# Substitutions in a nanobody against ferrous iron transport protein A

The target was an archaeal ferrous iron transport protein A.

Target sequence: MIKNIIPLLNLREGKEGKIVELRGGFGFQRKIRVMGLREGKKIRIVSIQPAGGPITIEAEGNMVTIGRGMAQRIFVEVE

Starting nanobody, numbered sequentially: DVQLVESGGGLVQPGGSLRLSCAASESGYVKGIMAWYRQGPGEQRELVAVIYRNDRTEYADSVKGRFTISRDNAKNMVYLLMSNLRPEDTAVYYCNRIHDEPWGQGTQVTVSS

Computed backbone of the complex, before any changes:
Amino acid sequence: MIKNIIPLLNLREGKEGKIVELRGGFGFQRKIRVMGLREGKKIRIVSIQPAGGPITIEAEGNMVTIGRGMAQRIFVEVE
Amino acid sequence: DVQLVESGGGLVQPGGSLRLSCAASESGYVKGIMAWYRQGPGEQRELVAVIYRNDRTEYADSVKGRFTISRDNAKNMVYLLMSNLRPEDTAVYYCNRIHDEPWGQGTQVTVSS
């Protein structure tokens, strides 16, 4: 069975996913790593601000807030 | 825009085998999460096989045990080895990176006696 792979942007509040691809150049990937995110990391959506606002996720106990532009480039595997 | 060229399709009898190839025009493109899709007449394109960046693979239940996805990053190629083919595998087959827009023309696979 093929698991669902979606942009982080499409993951709903309270749902979990595992990062499987970071689709961007070196600058994007460095920025993501500085925020403590990487392929294989399990995350959960904590909040989604309305009207295109940022998304807060929990990643291994840490809260990280990201913009929707970045969330479109982060791909997660969902059970 | 990346160009994707699928090949290796054809007419085959039930129980036969085919190996599909997919060439991507951009270096490093196939290092992403790559997939094979198929589309039968009047149907929506459906995902049949996925290869992840760490080379883990997953398959639709309908093809599991019969199809094998693989890639060669140095040649910028993705492959689908299809065995024990059935009439219901008849479709146009496409490769692409997951959630990417450009599509090739596909390669026709027809399984018929």

All structures and outcomes described here were computed, and none came from a binding experiment.

## V50I

The substitution V50I, in CDR2 of the starting nanobody, was predicted to be deleterious. Isoleucine lay against target I2 as valine had, but binder Y59 and D61 lost their hydrogen bonds to the backbone of target M1. The extra methyl group may have disturbed the target's N-terminus. The starting design remained the template, the best design so far and the basis for the next substitution.

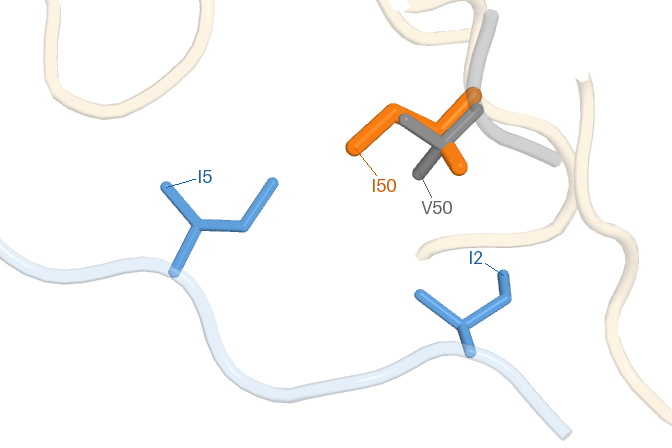
V50I near target I2 and I5, with the old side chain in gray, the new one in orange and target residues in blue. In every panel, a dashed line is a polar contact in that particular model; the discussion ignores those that don't recur across predictions.

## V50M

Methionine at the same position was predicted to be neutral and was not kept. Its longer, flexible side chain reached target I5 as well as I2, while binder D61 again lost its bond to target M1. The gain and loss may have offset each other.

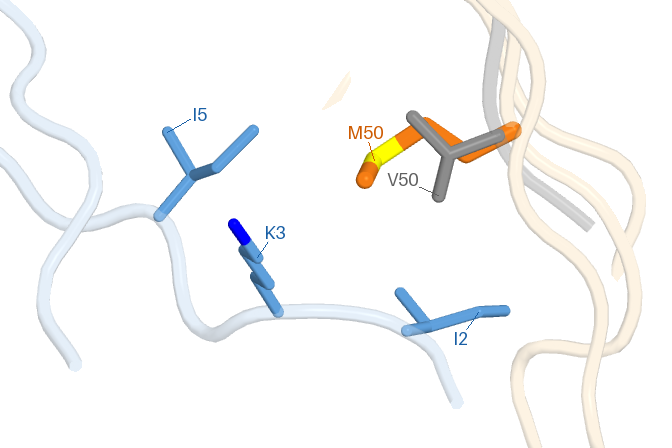
V50M with target I2, K3 and I5.

## E58Q

E58Q, also in CDR2, was predicted to be beneficial, and this design became the template. The glutamate had rested against target I2 and K3 and hydrogen-bonded to the K3 backbone, but it lay near the like charge of target E77. Glutamine, similar in shape but uncharged, preserved the useful contacts and formed a hydrogen bond to E77, as binder Y52 now did too. Exchanging repulsion for hydrogen bonding probably explained the gain.

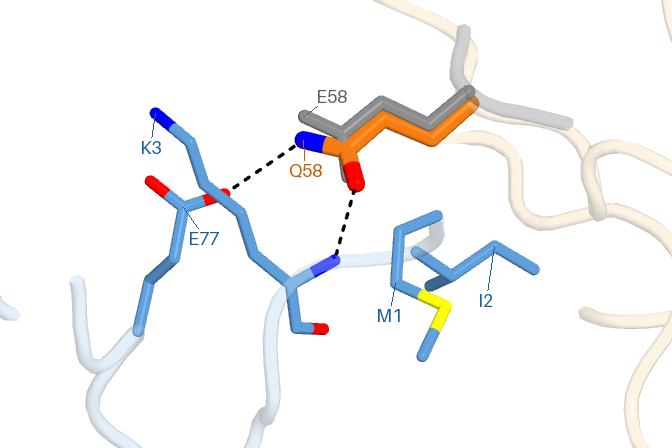
E58Q with target M1, I2, K3 and E77.

## G32S

In CDR1, G32S was expected to help, and it joined E58Q in the template. Glycine had only grazed target E21, whereas serine supplied a small hydroxyl group that hydrogen-bonded to it. This apparently outweighed the loss of a backbone hydrogen bond between binder H99 and target R23.

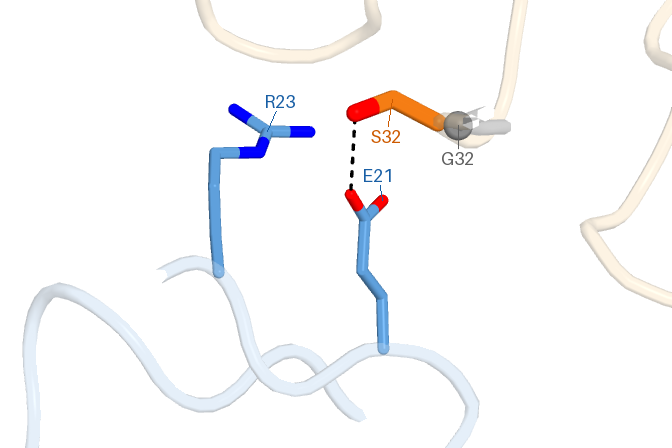
G32S with target E21 and R23.

## R97I

The CDR3 substitution R97I was predicted to be strongly deleterious. Arginine had lain against target R23 despite their shared positive charge, and the shorter isoleucine hardly reached it. Arginines can stack through their flat guanidinium groups, so the contact may have been worth more than the repulsion cost.

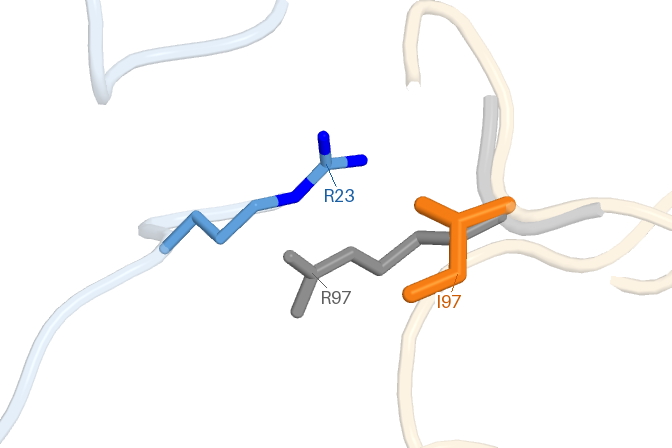
R97I with target R23.

## I98F

At the next CDR3 position, I98F was expected to hurt badly. Phenylalanine retained both the packing on target I5 and the backbone hydrogen bond to target R23. However, neighboring binder H99 lost its bond to the I5 backbone and its contact with target I6, suggesting that the bulky ring displaced it.

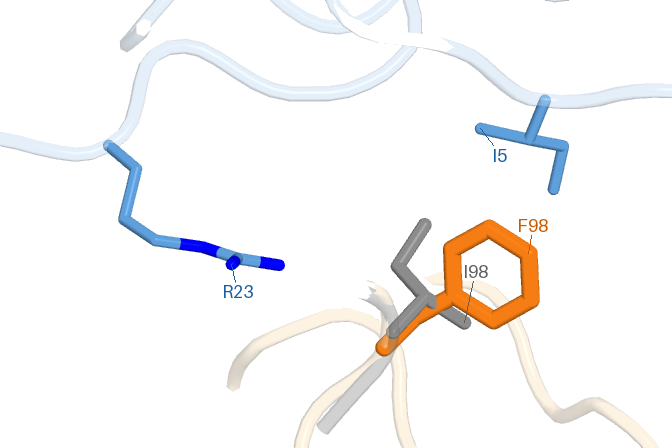
I98F with target I5 and R23.

## R56K

R56K, in CDR2, was predicted to be neutral, so the template stood. Lysine preserved the salt bridge to target E77 and, of the two positive target residues near the arginine, stayed close to K18 but not K3. Binder Q58 lost its hydrogen bond to E77 while binder Y59 gained a backbone bond to target M1, an apparently even trade.

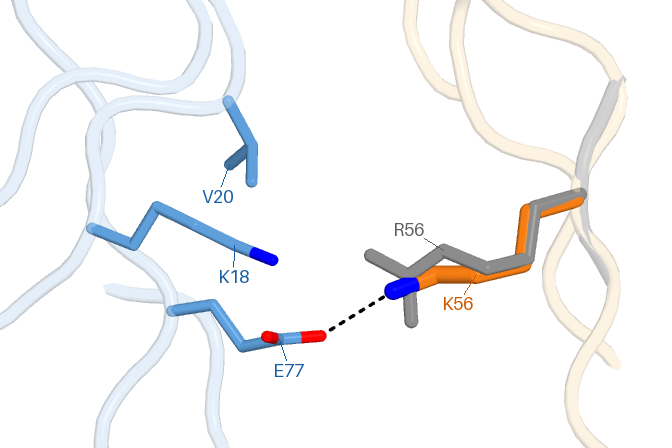
R56K with target K18, V20 and E77.

## I98P

Proline at position 98 was predicted to be deleterious. The backbone hydrogen bond to target R23 survived, but the compact ring no longer packed on target I5. Losing that hydrophobic contact was a likely cause, although proline may also have constrained the loop.

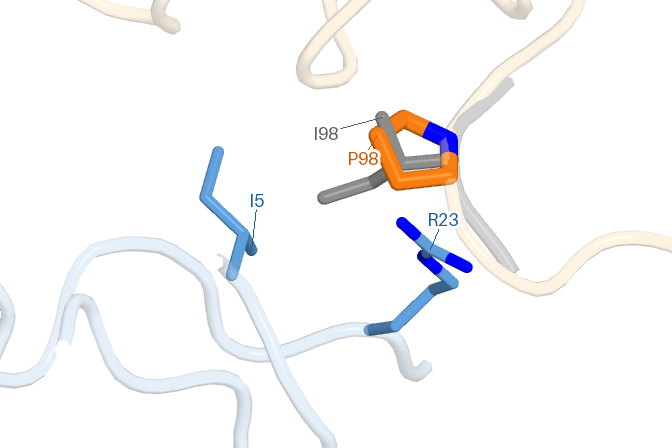
I98P with target I5 and R23.

## H99Q

The predicted effect of H99Q, in CDR3, was neutral, and histidine was retained. Glutamine reproduced its hydrogen bond to the backbone of target I5 and its packing against target I6, P7 and F75. An amide could evidently stand in for the imidazole ring.

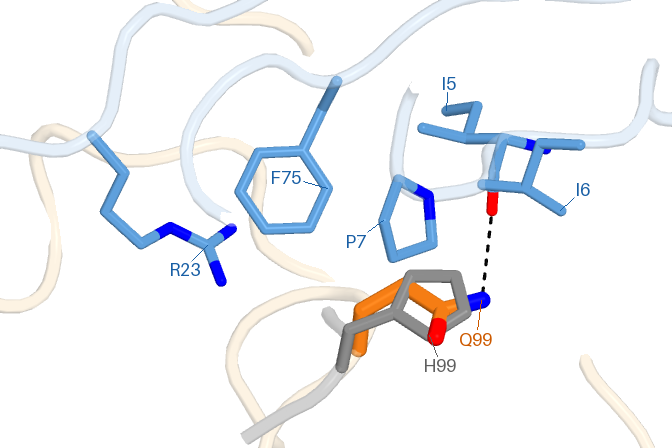
H99Q with target I5, I6, P7, R23 and F75.

## H99F

H99F was expected to hurt. Phenylalanine contacted target I5, I6, P7 and F75 but had no polar group to bond with the I5 backbone. Together with the glutamine result, this suggested that the hydrogen bond mattered more than aromaticity, even among hydrophobic neighbors.

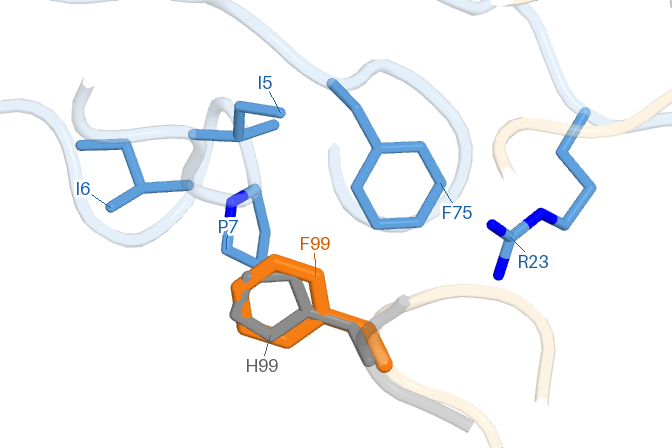
H99F with target I5, I6, P7, R23 and F75.

## I33L

In CDR1, I33L was predicted to be deleterious. Leucine kept the contacts with target I5 and E21, including the binder backbone's hydrogen bond to E21, but lost touch with target V20. Because the two residues are isomers, the difference probably lay in where the side chain branched.

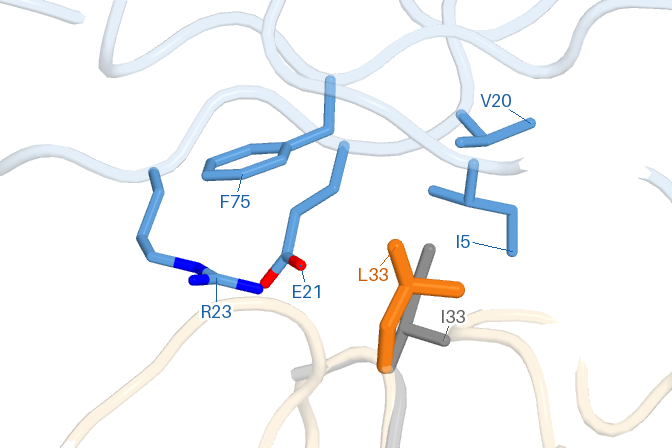
I33L with target I5, V20, E21, R23 and F75.

## R53E

The CDR2 charge reversal R53E was predicted to be highly deleterious. Arginine had packed against target E21 and E39 and formed a salt bridge with E39. Glutamate made no stable contact, the nanobody shifted on the target, and binder D61 ceased to pack on target M1. Repulsion from the two target glutamates plausibly drove the movement.

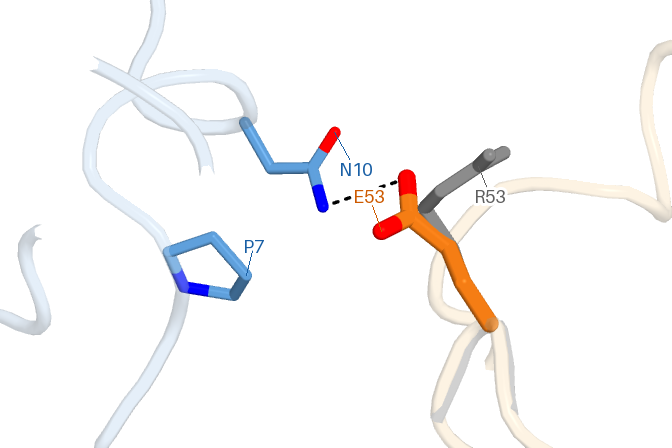
R53E, with the old binder superimposed on the new pose and target P7 and N10 drawn.

## S32D

S32D was expected to hurt considerably. Aspartate gained a salt bridge to target R23, but replaced serine's hydrogen bond to target E21 with a contact between like charges. Binder R53 also lost its packing on target E39. The new salt bridge apparently could not compensate.

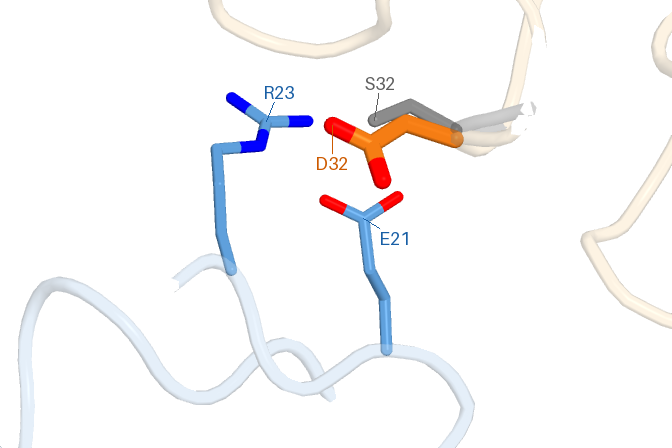
S32D with target E21 and R23.

## I98R

Arginine at position 98 was predicted to be strongly deleterious. The backbone bond to target R23 persisted, and binder S32 gained a hydrogen bond to that residue, but the packing on target I5 disappeared, as did that of binder R53 on target E39. A long, charged side chain seemed ill suited to this hydrophobic site.

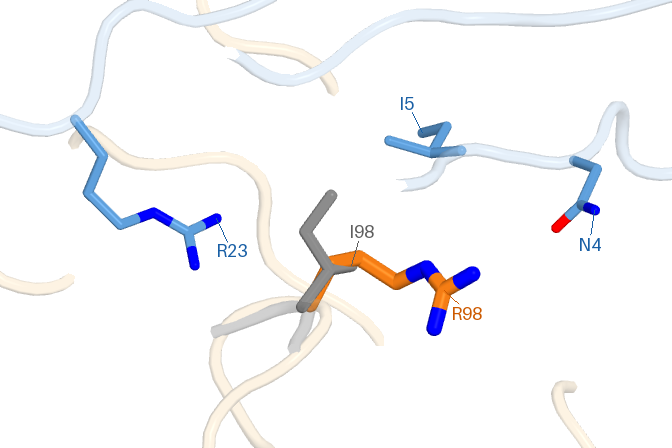
I98R with target N4, I5 and R23.

## Y52G

Y52G, in CDR2, was expected to hurt. Tyrosine had packed against target I5, V20 and E77 and hydrogen-bonded to E77, whereas glycine made no lasting contact. A backbone bond gained between binder Y59 and target M1 apparently did not make up for the missing side chain.

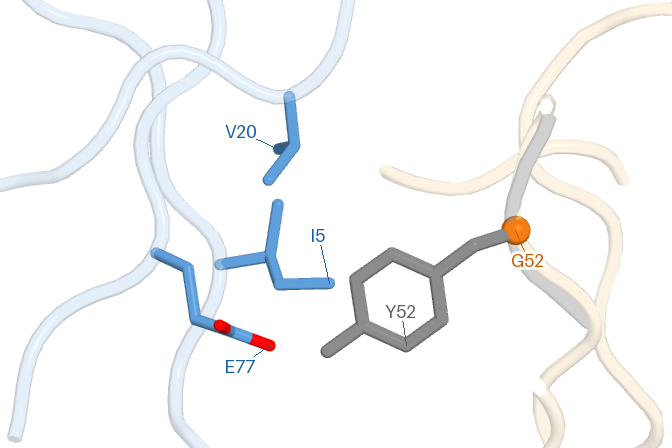
Y52G with target I5, V20 and E77.

## S32K

The prediction for S32K was strongly deleterious. Although its charge complemented target E21, lysine merely lay against that residue, without a hydrogen bond or salt bridge. Binder R97 also lost its packing on target R23. With both aspartate and lysine faring poorly, the site seemed to suit a small, uncharged hydrogen-bond donor.

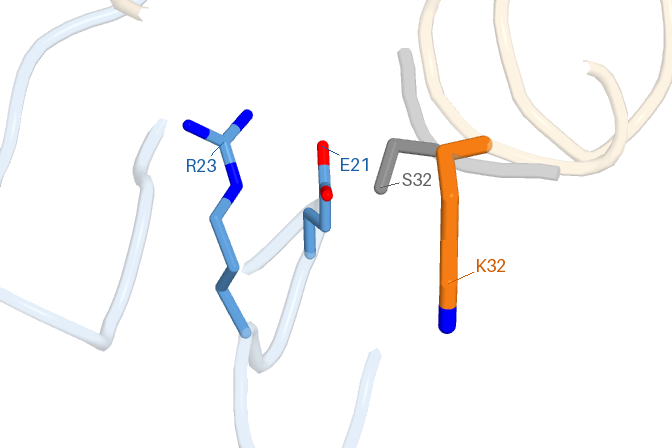
S32K with target E21 and R23.

## R56Y

R56Y was predicted to be neutral and was not adopted. Tyrosine made no persistent target contact, so the salt bridge to target E77 vanished, and binder Q58 lost its bond to E77 too. Relief of repulsion from target K3 and K18 may have balanced these losses.

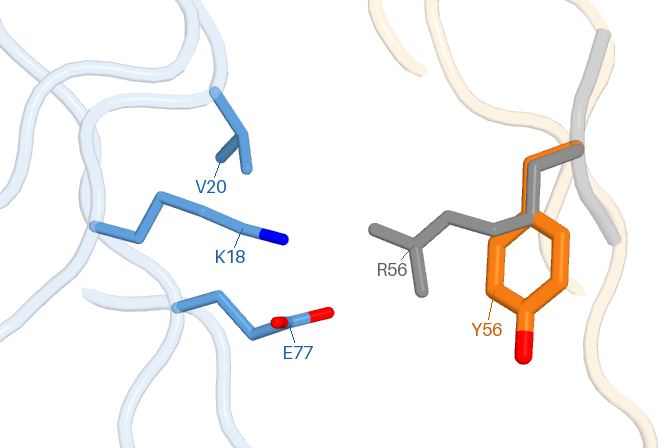
R56Y with target K18, V20 and E77.

## Y52V

Valine at position 52 was predicted to be deleterious. It only brushed target I5 and lost tyrosine's contacts with target V20 and E77. Binder Y59 gained a backbone bond to target M1, while binder D61 lost its packing there. As with glycine, the replacement was probably too short to span the site.

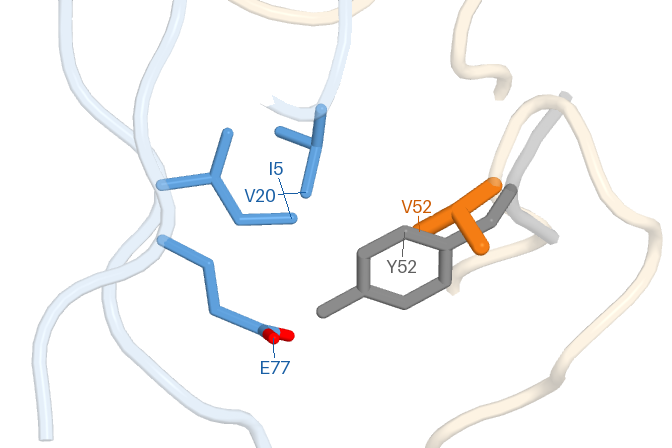
Y52V with target I5, V20 and E77.

## The final design

The best design carried E58Q and G32S. It was predicted to be a large improvement on the starting nanobody, and its interface was modelled with confidence.

Final sequence: DVQLVESGGGLVQPGGSLRLSCAASESGYVKSIMAWYRQGPGEQRELVAVIYRNDRTQYADSVKGRFTISRDNAKNMVYLLMSNLRPEDTAVYYCNRIHDEPWGQGTQVTVSS

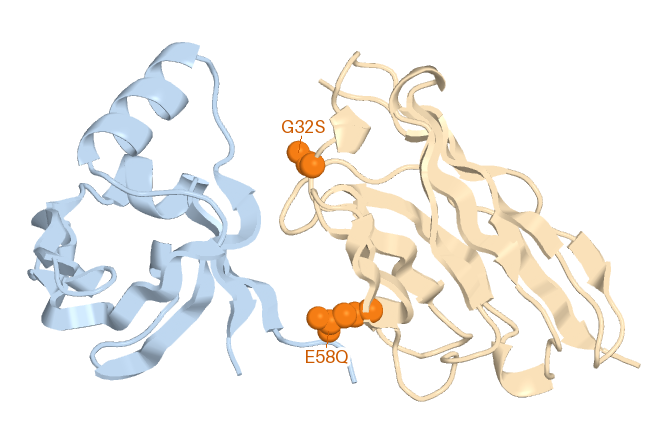
The final complex, with the target in pale blue, the binder in pale orange and the side chains that differed from the start as orange spheres.

## What the target wanted from a binder

The predictions favored closely fitted hydrophobic side chains around target I5 and V20: isoleucine at binder positions 33 and 98, and tyrosine at 52, which also bonded to target E77. Every replacement tried at these positions was expected to hurt. Binder position 50, which joined framework L47 against target I2, accepted valine or methionine but not isoleucine.

For hydrogen bonding, the predictions favored uncharged polar residues: binder S32 for target E21, Q58 for target E77 and the K3 backbone, and histidine or glutamine at 99 for the target I5 backbone. Arginine was preferred at binder position 53, facing target E39, and at 97, against target R23, whereas position 56 tolerated lysine or tyrosine.

The features to avoid, by these predictions, were acidic side chains facing the target's glutamates, either charge at binder position 32, a small residue at 52, a nonpolar ring at 99, and phenylalanine, proline or arginine at 98.